# Binding a DUF3168 domain-containing protein from Lactobacillaceae

Target sequence: MPDQELFDRLYQLAQQLGYRVYDHLPMESEPVDYPFVVISDVTLVPATYKDSLGGHFTIDLHVWASGDNRYLVAQIINGLSRLGRGLFLTPHFRFQGRPGANQQQILVDQSVPDTVLMHGVLTLTYDLC

Starting antibody Fv, with each chain numbered sequentially: VH: QVQLKESGPGLVAPSQSLSITCTVSGLSSDLPLDNWVRQPPGKGLEWLGMITHSGSPPYNSTLKSRLSISKDNSKSQIFLKMNSLQTIDDARYYCVRMENDYWGFAYWGQGTLVTVSA VL: QAVVTQESALTTSPGETVTLTCRSSTGAVTDFNFPNWVQEKPDHLFTGLIGATDDRMPGVPARFSGSLIGDKAALTITGAQTEDEAIYFCALQLDDQWVFGGGTKLTVL

Predicted starting complex, target first:
Amino acid sequence: MPDQELFDRLYQLAQQLGYRVYDHLPMESEPVDYPFVVISDVTLVPATYKDSLGGHFTIDLHVWASGDNRYLVAQIINGLSRLGRGLFLTPHFRFQGRPGANQQQILVDQSVPDTVLMHGVLTLTYDLC
Amino acid sequence: QVQLKESGPGLVAPSQSLSITCTVSGLSSDLPLDNWVRQPPGKGLEWLGMITHSGSPPYNSTLKSRLSISKDNSKSQIFLKMNSLQTIDDARYYCVRMENDYWGFAYWGQGTLVTVSA
Amino acid sequence: QAVVTQESALTTSPGETVTLTCRSSTGAVTDFNFPNWVQEKPDHLFTGLIGATDDRMPGVPARFSGSLIGDKAALTITGAQTEDEAIYFCALQLDDQWVFGGGTKLTVL
């Protein structure tokens, strides 16, 4: 399955680059050390009339940091964006990163009472070769 | 400018432990990844391990049973401990700062020479 | 057990363009090995040049450039200078480790 292989390899690479990575958002009751990265979603975007490659895959990387630490989250997103560039090989598939299609945003999260968290989202885009 | 300086024992007896301290000064990114690298006399470079944000440092697989890397952010210090030294561990030991922006071994200390002999 | 292989020595002249290469025993080198280039000058003076394939580090002269050529990483010095005489190491991220090559001694005559 190309989406599973893409996920597995990106998860492994993010860990190898030194980030604390989870495949799920830690439970509220779990002690966690900030910052950390969550990689959990792979989406196939179907081909459009103007898309000559027959569609592409996107994956969201979520960056969480404590406090009002927007600059820290931006730095992590910048570092992780390198994973969206170049030819990306998995056991059975080849993906070509599309860095021009990457998207990023940083949001303030106050869903935990009396706590301010910074939440960055980096969306990476790949074509299946 | 980031500067790194290693301080180590110089001479270590066989089977003893090595402890090296790297002191970091100057401005850099908020997310540096600090590494230990060694160069045996007349040979190339060997990566030993890295401080990560995950809390479990990755180590060179052939050496990991003997290595411990840690840090003290309050003193801007990074530590290398290596147990059970042998003459094969003769080398100049470097601390090296990798910057998140370009995933590069940007800033190197001068290195500290370690010799294993009686 | 991954091995990173570089030319042992190269000779060039001032003003010439020279390319150093970096090969992995595990397969083709890609951007996801995050190829690095590091310069060693006497006495044990190490300076980072290139990270992540082609990112020139701060203060590095523009004559140094990184790339992928075929299945190898490459460092190109465009218009070599006498001060570029040094040993050049590459490093690749392989199997949860950083692996350095044996180094290329560049002579500029």
């Amino acid at each position: 399955m190309p989406d599973q292989e893409l996920f597995d390899r990106l998860y492994q690479l993010a860990q190898q680059l030194g980030y604390r990575v989870y495949d799920h958002l830690p439970m509220e009751s779990e002690p966690v050390d900030y910052p950390f990265v969550v990689i959990s979603d792979v989406t196939l975007v179907p081909a459009t009339y103007k898309d000559s490659l027959g569609g592409h895959f996107t994956i969201d990387l979520h960056v969480w940091a404590s406090g009002d630490n927007r600059y820290l989250v931006a730095q992590i997103i910048n570092g992780l964006s390198r994973l969206g560039r170049g030819l990306f090989l998995t056991p059975h598939f080849r993906f070509q990163g599309r860095p021009g299609a990457n998207q990023q945003q940083i949001l303030v999260d106050q869903s935990v009472p009396d706590t301010v968290l910074m939440h960055g989202v980096l969306t990476l885009t790949y074509d299946l070769c | 400018q980031v500067q790194l300086k290693e301080s180590g024992p110089g001479l270590v007896a066989p089977s003893q432990s090595l402890s090296i301290t790297c002191t970091v000064s100057g401005l850099s990114s908020d997310l540096p990844l600090d590494n230990w690298v060694r160069q045996p006399p007349g040979k190339g470079l060997e990566w030993l391990g890295m401080i990560t944000h995950s809390g479990s440092p990755p180590y060179n697989s052939t050496l990991k049973s003997r290595l411990s890397i840690s840090k003290d952010n309050s003193k801007s210090q990074i530590f290398l401990k290596m147990n059970s030294l042998q003459t094969i561990d003769d080398a100049r030991y470097y601390c090296v700062r990798m910057e998140n922006d370009y995933w590069g071994f940007a800033y190197w200390g001068q290195g500290t020479l370690v010799t294993v002999s009686a | 057990q991954a091995v990173v292989t570089q030319e042992s020595a190269l000779t060039t002249s001032p003003g010439e363009t020279v390319t150093l290469t970096c090969r992995s025993s595990t397969g083709a080198v890609t951007d996801f090995n995050f190829p690095n280039w590091v310069q060693e000058k006497p006495d044990h003076l190490f300076t980072g040049l290139i990270g992540a394939t082609d990112d020139r580090m701060p203060g590095v002269p523009a004559r140094f450039s990184g790339s992928l050529i075929g299945d190898k990483a490459a460092l190109t010095i465009t218009g070599a200078q006498t001060e570029d005489e040094a040993i050049y190491f590459c490093a690749l991220q392989l199997d949860d480790q950083w692996v350095f090559g044996g180094g290329t001694k560049l002579t500029v005559l």

All structures and outcomes described here are model predictions, and none has been checked by experiment.

## The heavy-chain loops around Tyr19 and Gln75

Relative to the starting design, our reference, VH S29F/D30N/L31S/D101E makes the Fv a roughly equivalent predicted binder. VH Leu31 packs against target Leu72 and Ile76, whereas the smaller serine only grazes the surface. VH Glu101 lacks the aspartate's backbone hydrogen bond to target Arg82. New contacts, including VH His53 against target Ile76, may compensate. The reference stays.

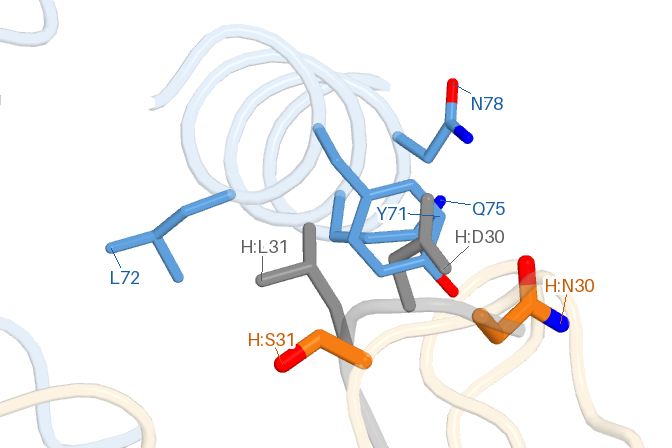
VH L31S/D30N near target Tyr71, Leu72 and Gln75, with the old binder laid onto the new pose (old side chains gray, new ones orange, target blue). Each close-up shows one of several predicted models, with close polar atoms joined by dashes; the text counts only contacts that most of the models share.

Per the model, VH L33Q/H53W probably boosts affinity. VH Leu33 hardly reaches target Leu17, but glutamine's amide hydrogen-bonds to that residue's backbone. VH Trp53 keeps the histidine's backbone bonds to target Gly18 and Arg20, and its larger ring packs against Gly18, Tyr19, Pro35 and Ile76. Either replacement could explain the gain, and the mutant becomes the reference.

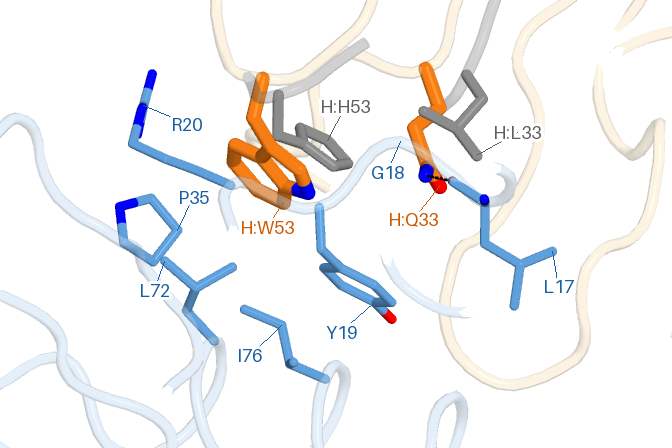
VH H53W/L33Q beside target Leu17, Gly18, Tyr19, Pro35 and Ile76.

The VH T52R/N100L plus VL D55E mutant should bind less avidly than the reference. VH Leu100 packs on target Gln75 but cannot make the asparagine's hydrogen bond to Tyr19, and VH Trp103 loses its bond to the target Gly79 backbone. These losses may matter in this setting, since VH Arg52 still lies against target Gly18 and VL Glu55 preserves the salt bridge to target Arg82. The mutant is dropped.

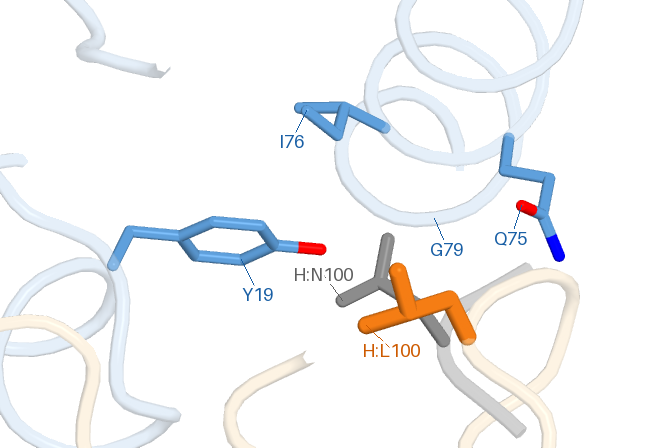
VH N100L among target Tyr19, Gln75, Ile76 and Gly79.

On assessment, VH N100D/Y102R plus VL F34S/A52I is predicted to fall far below the reference and is discarded. No reliable complex emerges, so only the old contacts offer clues. Serine removes the VL Phe34 ring from target Leu17, Arg82 and Leu83, while VH Arg102 could bring like charges together near target Arg82.

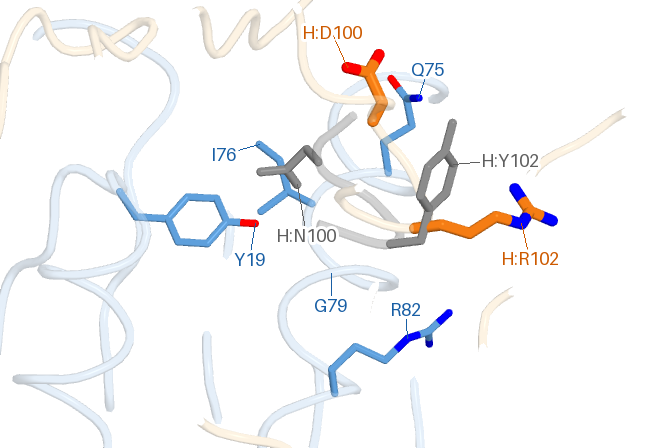
VH N100D/Y102R laid onto the reference pose, near target Tyr19, Gln75 and Arg82.

With VH S29I/S54P plus VL A52G, the Fv is expected to hold the target less firmly. VH Ile29 finds no lasting contact, and VH Pro54, like the serine, only skims the surface around target Arg20. VL Gly52 gives up alanine's packing on target Arg82 and backbone bond to Arg85. The VH Gln33 hydrogen bond and VL Asp31 salt bridge also vanish, perhaps because proline and glycine alter loop shape. The reference is unchanged.

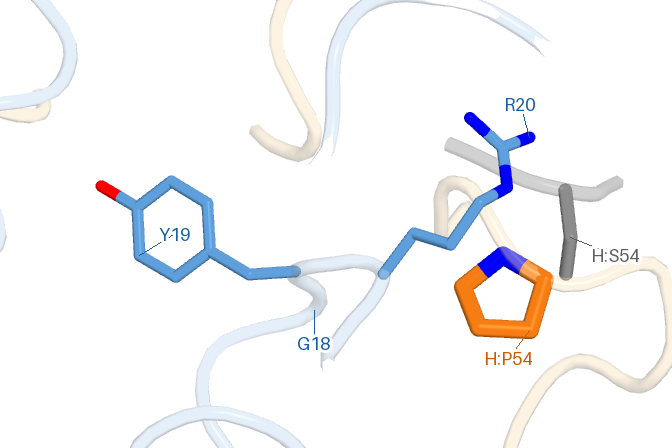
VH S54P beside target Gly18, Tyr19 and Arg20.

Relative to the reference, VH T52N/W53A plus VL D54E makes a far poorer predicted binder and is set aside. VH Asn52 still packs on target Gly18, and VL Glu54 still pairs with target Arg85. VH Ala53 stays against target Arg20 but loses the backbone bond to Gly18 and all of the tryptophan's packing. That uncompensated loss plausibly contributes, although VL Asp31 and VL Gln93 lose polar contacts too.

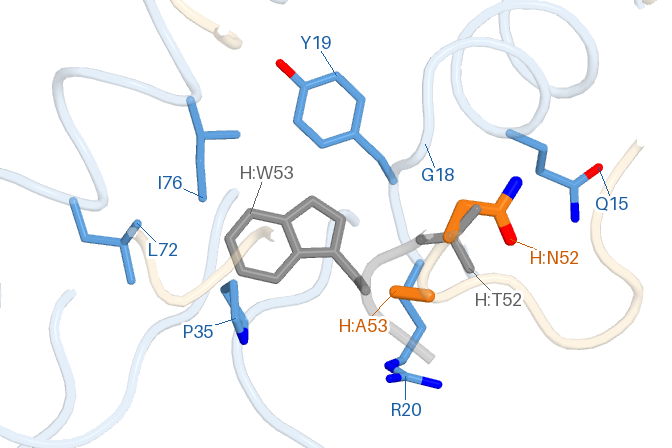
VH W53A/T52N near target Gly18, Tyr19, Arg20, Pro35 and Ile76.

Per the model, VH T52R/N100L alone probably lowers affinity, so VL D55E is not needed to explain the earlier decline. VH Arg52 adds a hydrogen bond to the target Gln15 backbone, but VH Leu100 trades the bond to target Tyr19 for only glancing contact. A leucine that packs so loosely may not repay the lost bond. The pair is not kept.

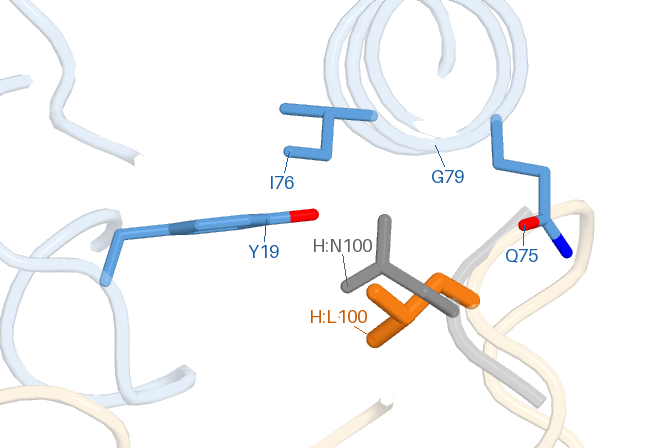
VH N100L facing target Tyr19, Gln75, Ile76 and Gly79.

## The surface around Arg82 and Arg85

The VH T52I/D101N plus VL D31G/D55I mutant should bind far less avidly than the reference, which stays. It yields no dependable pose. In the reference, VL Asp31 pairs with target Arg85, VL Asp55 pairs with target Arg82, and VH Asp101 makes a backbone bond to that same Arg82. Removing so much negative charge opposite these arginines is a likely cause.

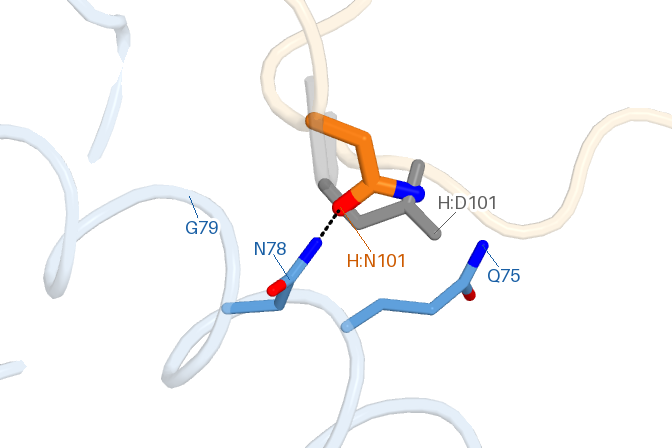
VH D101N near target Gln75, Asn78 and Gly79.

When assessed, VH E99D plus VL D54S/D55R greatly underperforms the reference in predicted binding and is rejected. Again the model cannot place the Fv confidently. VH Glu99 makes little contact to begin with, but VL Ser54 removes a charged partner of target Arg85, and VL Arg55 would turn attraction to target Arg82 into repulsion. This patch appears to favor acidic partners.

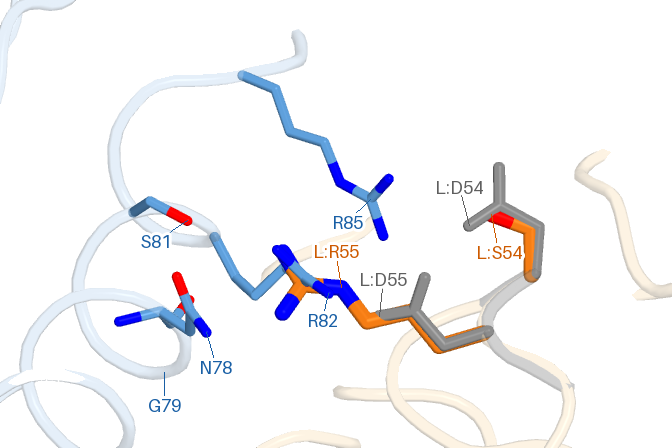
VL D55R/D54S laid onto the reference pose, opposite target Arg82 and Arg85.

With VH D101G plus VL F32Y/F34Y/Q93N, the modelled hold on the target is much weaker. VL Tyr32 gains bonds to the target Leu83 and Arg85 backbone but leaves Leu13. VL Tyr34 largely loses the phenylalanine's packing, suggesting that a hydroxyl fits poorly near target Leu17 and Leu83. VH Gly101 loses the backbone bond to target Arg82, and the shorter VL Asn93 no longer reaches target Gln16. None of these is carried forward.

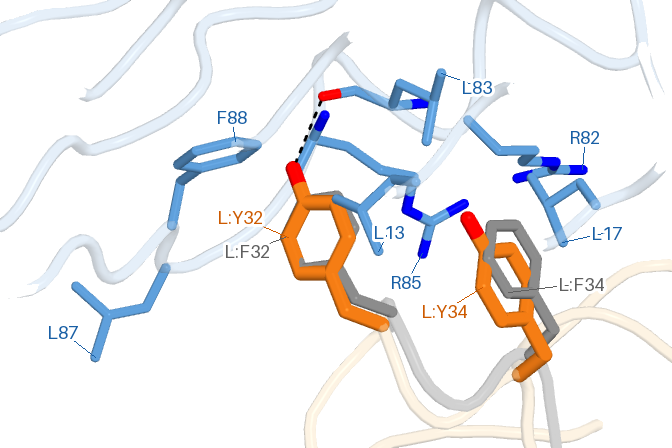
VL F32Y/F34Y among target Leu13, Leu17, Leu83, Arg85 and Phe88.

## The Phe88 strand and the Gly18 loop

Relative to the reference, VH T52R/W53D plus VL F32Q/D55E makes a better predicted binder and takes its place. VL Gln32 keeps the phenylalanine's contact with target Leu13 and Phe88 and adds a hydrogen bond to the Leu89 backbone, a natural use for an amide beside a strand. VH Arg52 bonds to the target Gln16 backbone, and VL Glu55 both packs and pairs with target Arg82. VH Asp53 gives up the tryptophan's broad contact, while VH Leu31 now packs on target Tyr19. The large ring is therefore dispensable in this combination, though no single replacement can be credited.

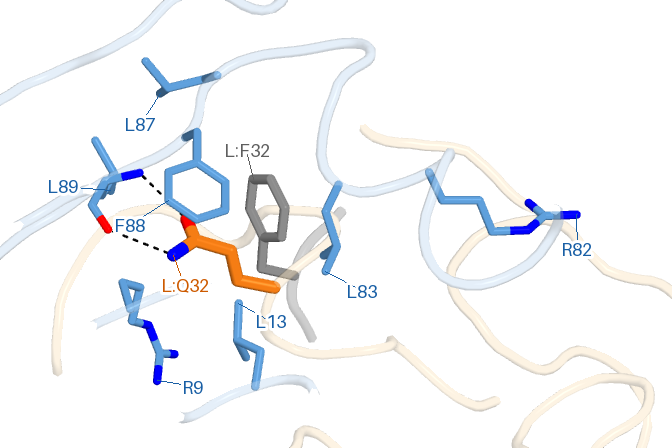
VL F32Q beside target Leu13, Leu87, Phe88 and Leu89.

Per the model, VH L31V plus VL A28L/D54E/Q93R probably leaves affinity about the same. VH Val31 stays on target Pro35 and exchanges Tyr19 for Leu72, while VL Leu28 remains peripheral. VL Glu54 preserves the salt bridge to target Arg85, and VL Arg93 gains a bond to the target Gln16 backbone. Lost packing by VL Thr30 and VL Asp31 may offset that gain, and the reference stands.

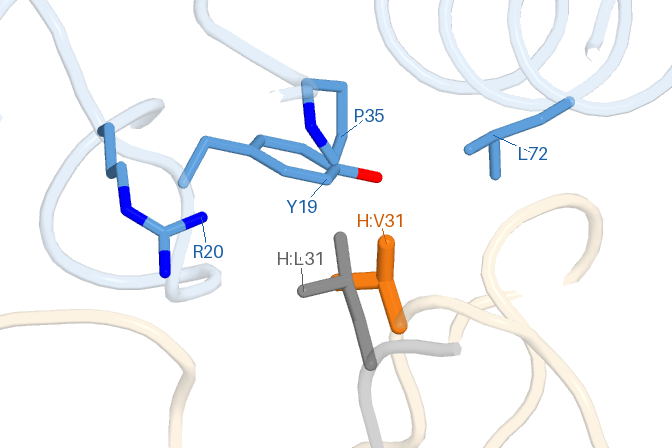
VH L31V near target Tyr19, Pro35 and Leu72.

The VH S54Y plus VL D31Q mutant should bind less avidly than the reference and is not adopted. VH Tyr54 extends the serine's contact with target Arg20, packing on Tyr19 and bonding to the Gln15 and Tyr19 backbone. However, neutral VL Gln31 cannot form the salt bridge to target Arg85, and VH Arg52 loses its bond to target Gln16. These losses seem to outweigh the new contacts.

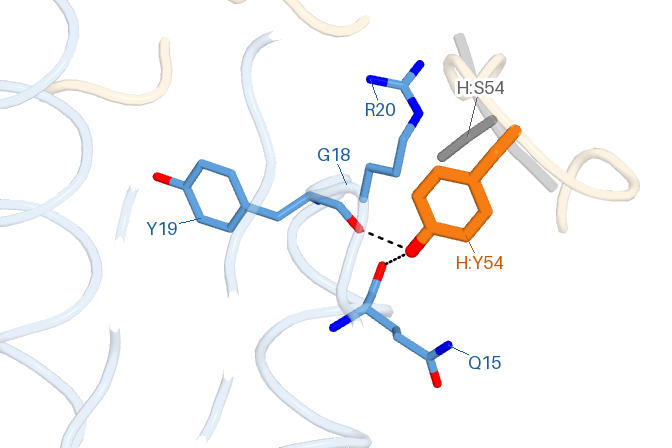
VH S54Y beside target Gln15, Gly18, Tyr19 and Arg20.

Once assessed, VH S54T/N100L/W103F outperforms the reference in predicted binding and succeeds it. VH Thr54 keeps the contact with target Arg20. VH Leu100 again forfeits the hydrogen bond to target Tyr19, but now packs against Tyr19, Gln75 and Ile76. VH Phe103 retains only the tryptophan's packing on target Leu17, and its smaller ring may let the leucine settle. VH Gln33 also gains a bond to the target Gln16 backbone as VH Arg52 loses its own. A replacement's value evidently can depend on its neighbors.

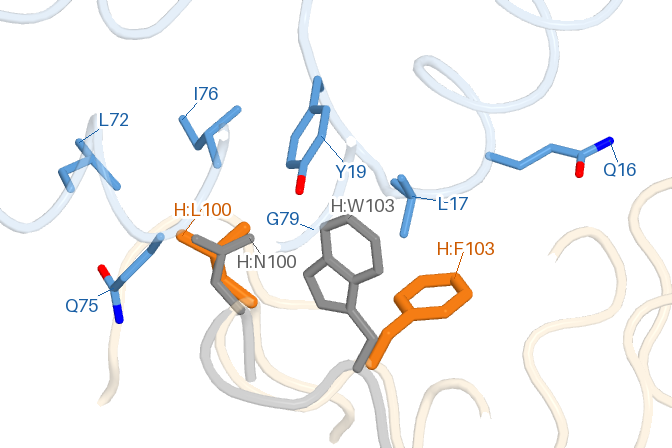
VH N100L/W103F among target Leu17, Tyr19, Gln75 and Ile76.

## What the target wants

The best design carries VH L33Q/T52R/H53D/S54T/N100L/W103F and VL F32Q/D55E. It is predicted to bind far better than the start, with a confidently modelled interface.

Its sequence: VH: QVQLKESGPGLVAPSQSLSITCTVSGLSSDLPQDNWVRQPPGKGLEWLGMIRDTGSPPYNSTLKSRLSISKDNSKSQIFLKMNSLQTIDDARYYCVRMELDYFGFAYWGQGTLVTVSA VL: QAVVTQESALTTSPGETVTLTCRSSTGAVTDQNFPNWVQEKPDHLFTGLIGATDERMPGVPARFSGSLIGDKAALTITGAQTEDEAIYFCALQLDDQWVFGGGTKLTVL

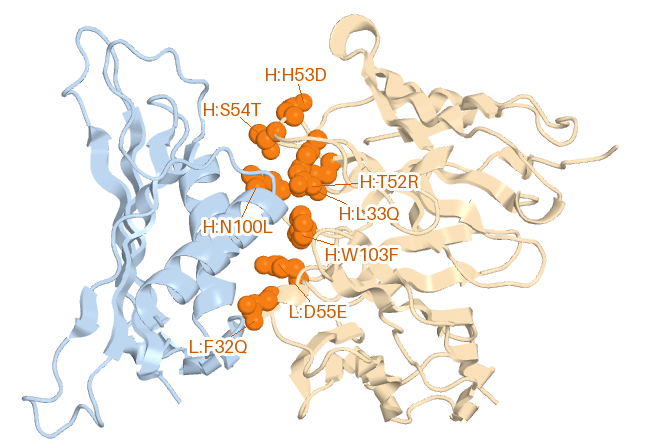
The final complex, with the target pale blue, the Fv pale orange and side chains that differ from the start as orange spheres.

The predictions favor acidic side chains at VL 31, 54 and 55, facing target Arg82 and Arg85, with either aspartate or glutamate tolerated at the latter two. They favor hydrophobic packing by VL Phe34 on target Leu13, Leu17 and Leu83, by VH Phe103 on target Leu17, and by VH Leu31 and Leu100 around target Tyr19. Glutamines suit VH 33 and VL 32, where they reach the target backbone at Gln16 and Leu17, and at Leu89, respectively. VH Asp101 adds a hydrogen bond to target Gln75.

The predictions argue against neutralizing or reversing the acidic patch, and against polar replacements of VL Phe34. They also caution against adopting VH Leu100, or removing the VH Trp53 ring, without accompanying changes that restore packing. Because every mutant combines replacements, these preferences are best supported in the combinations shown.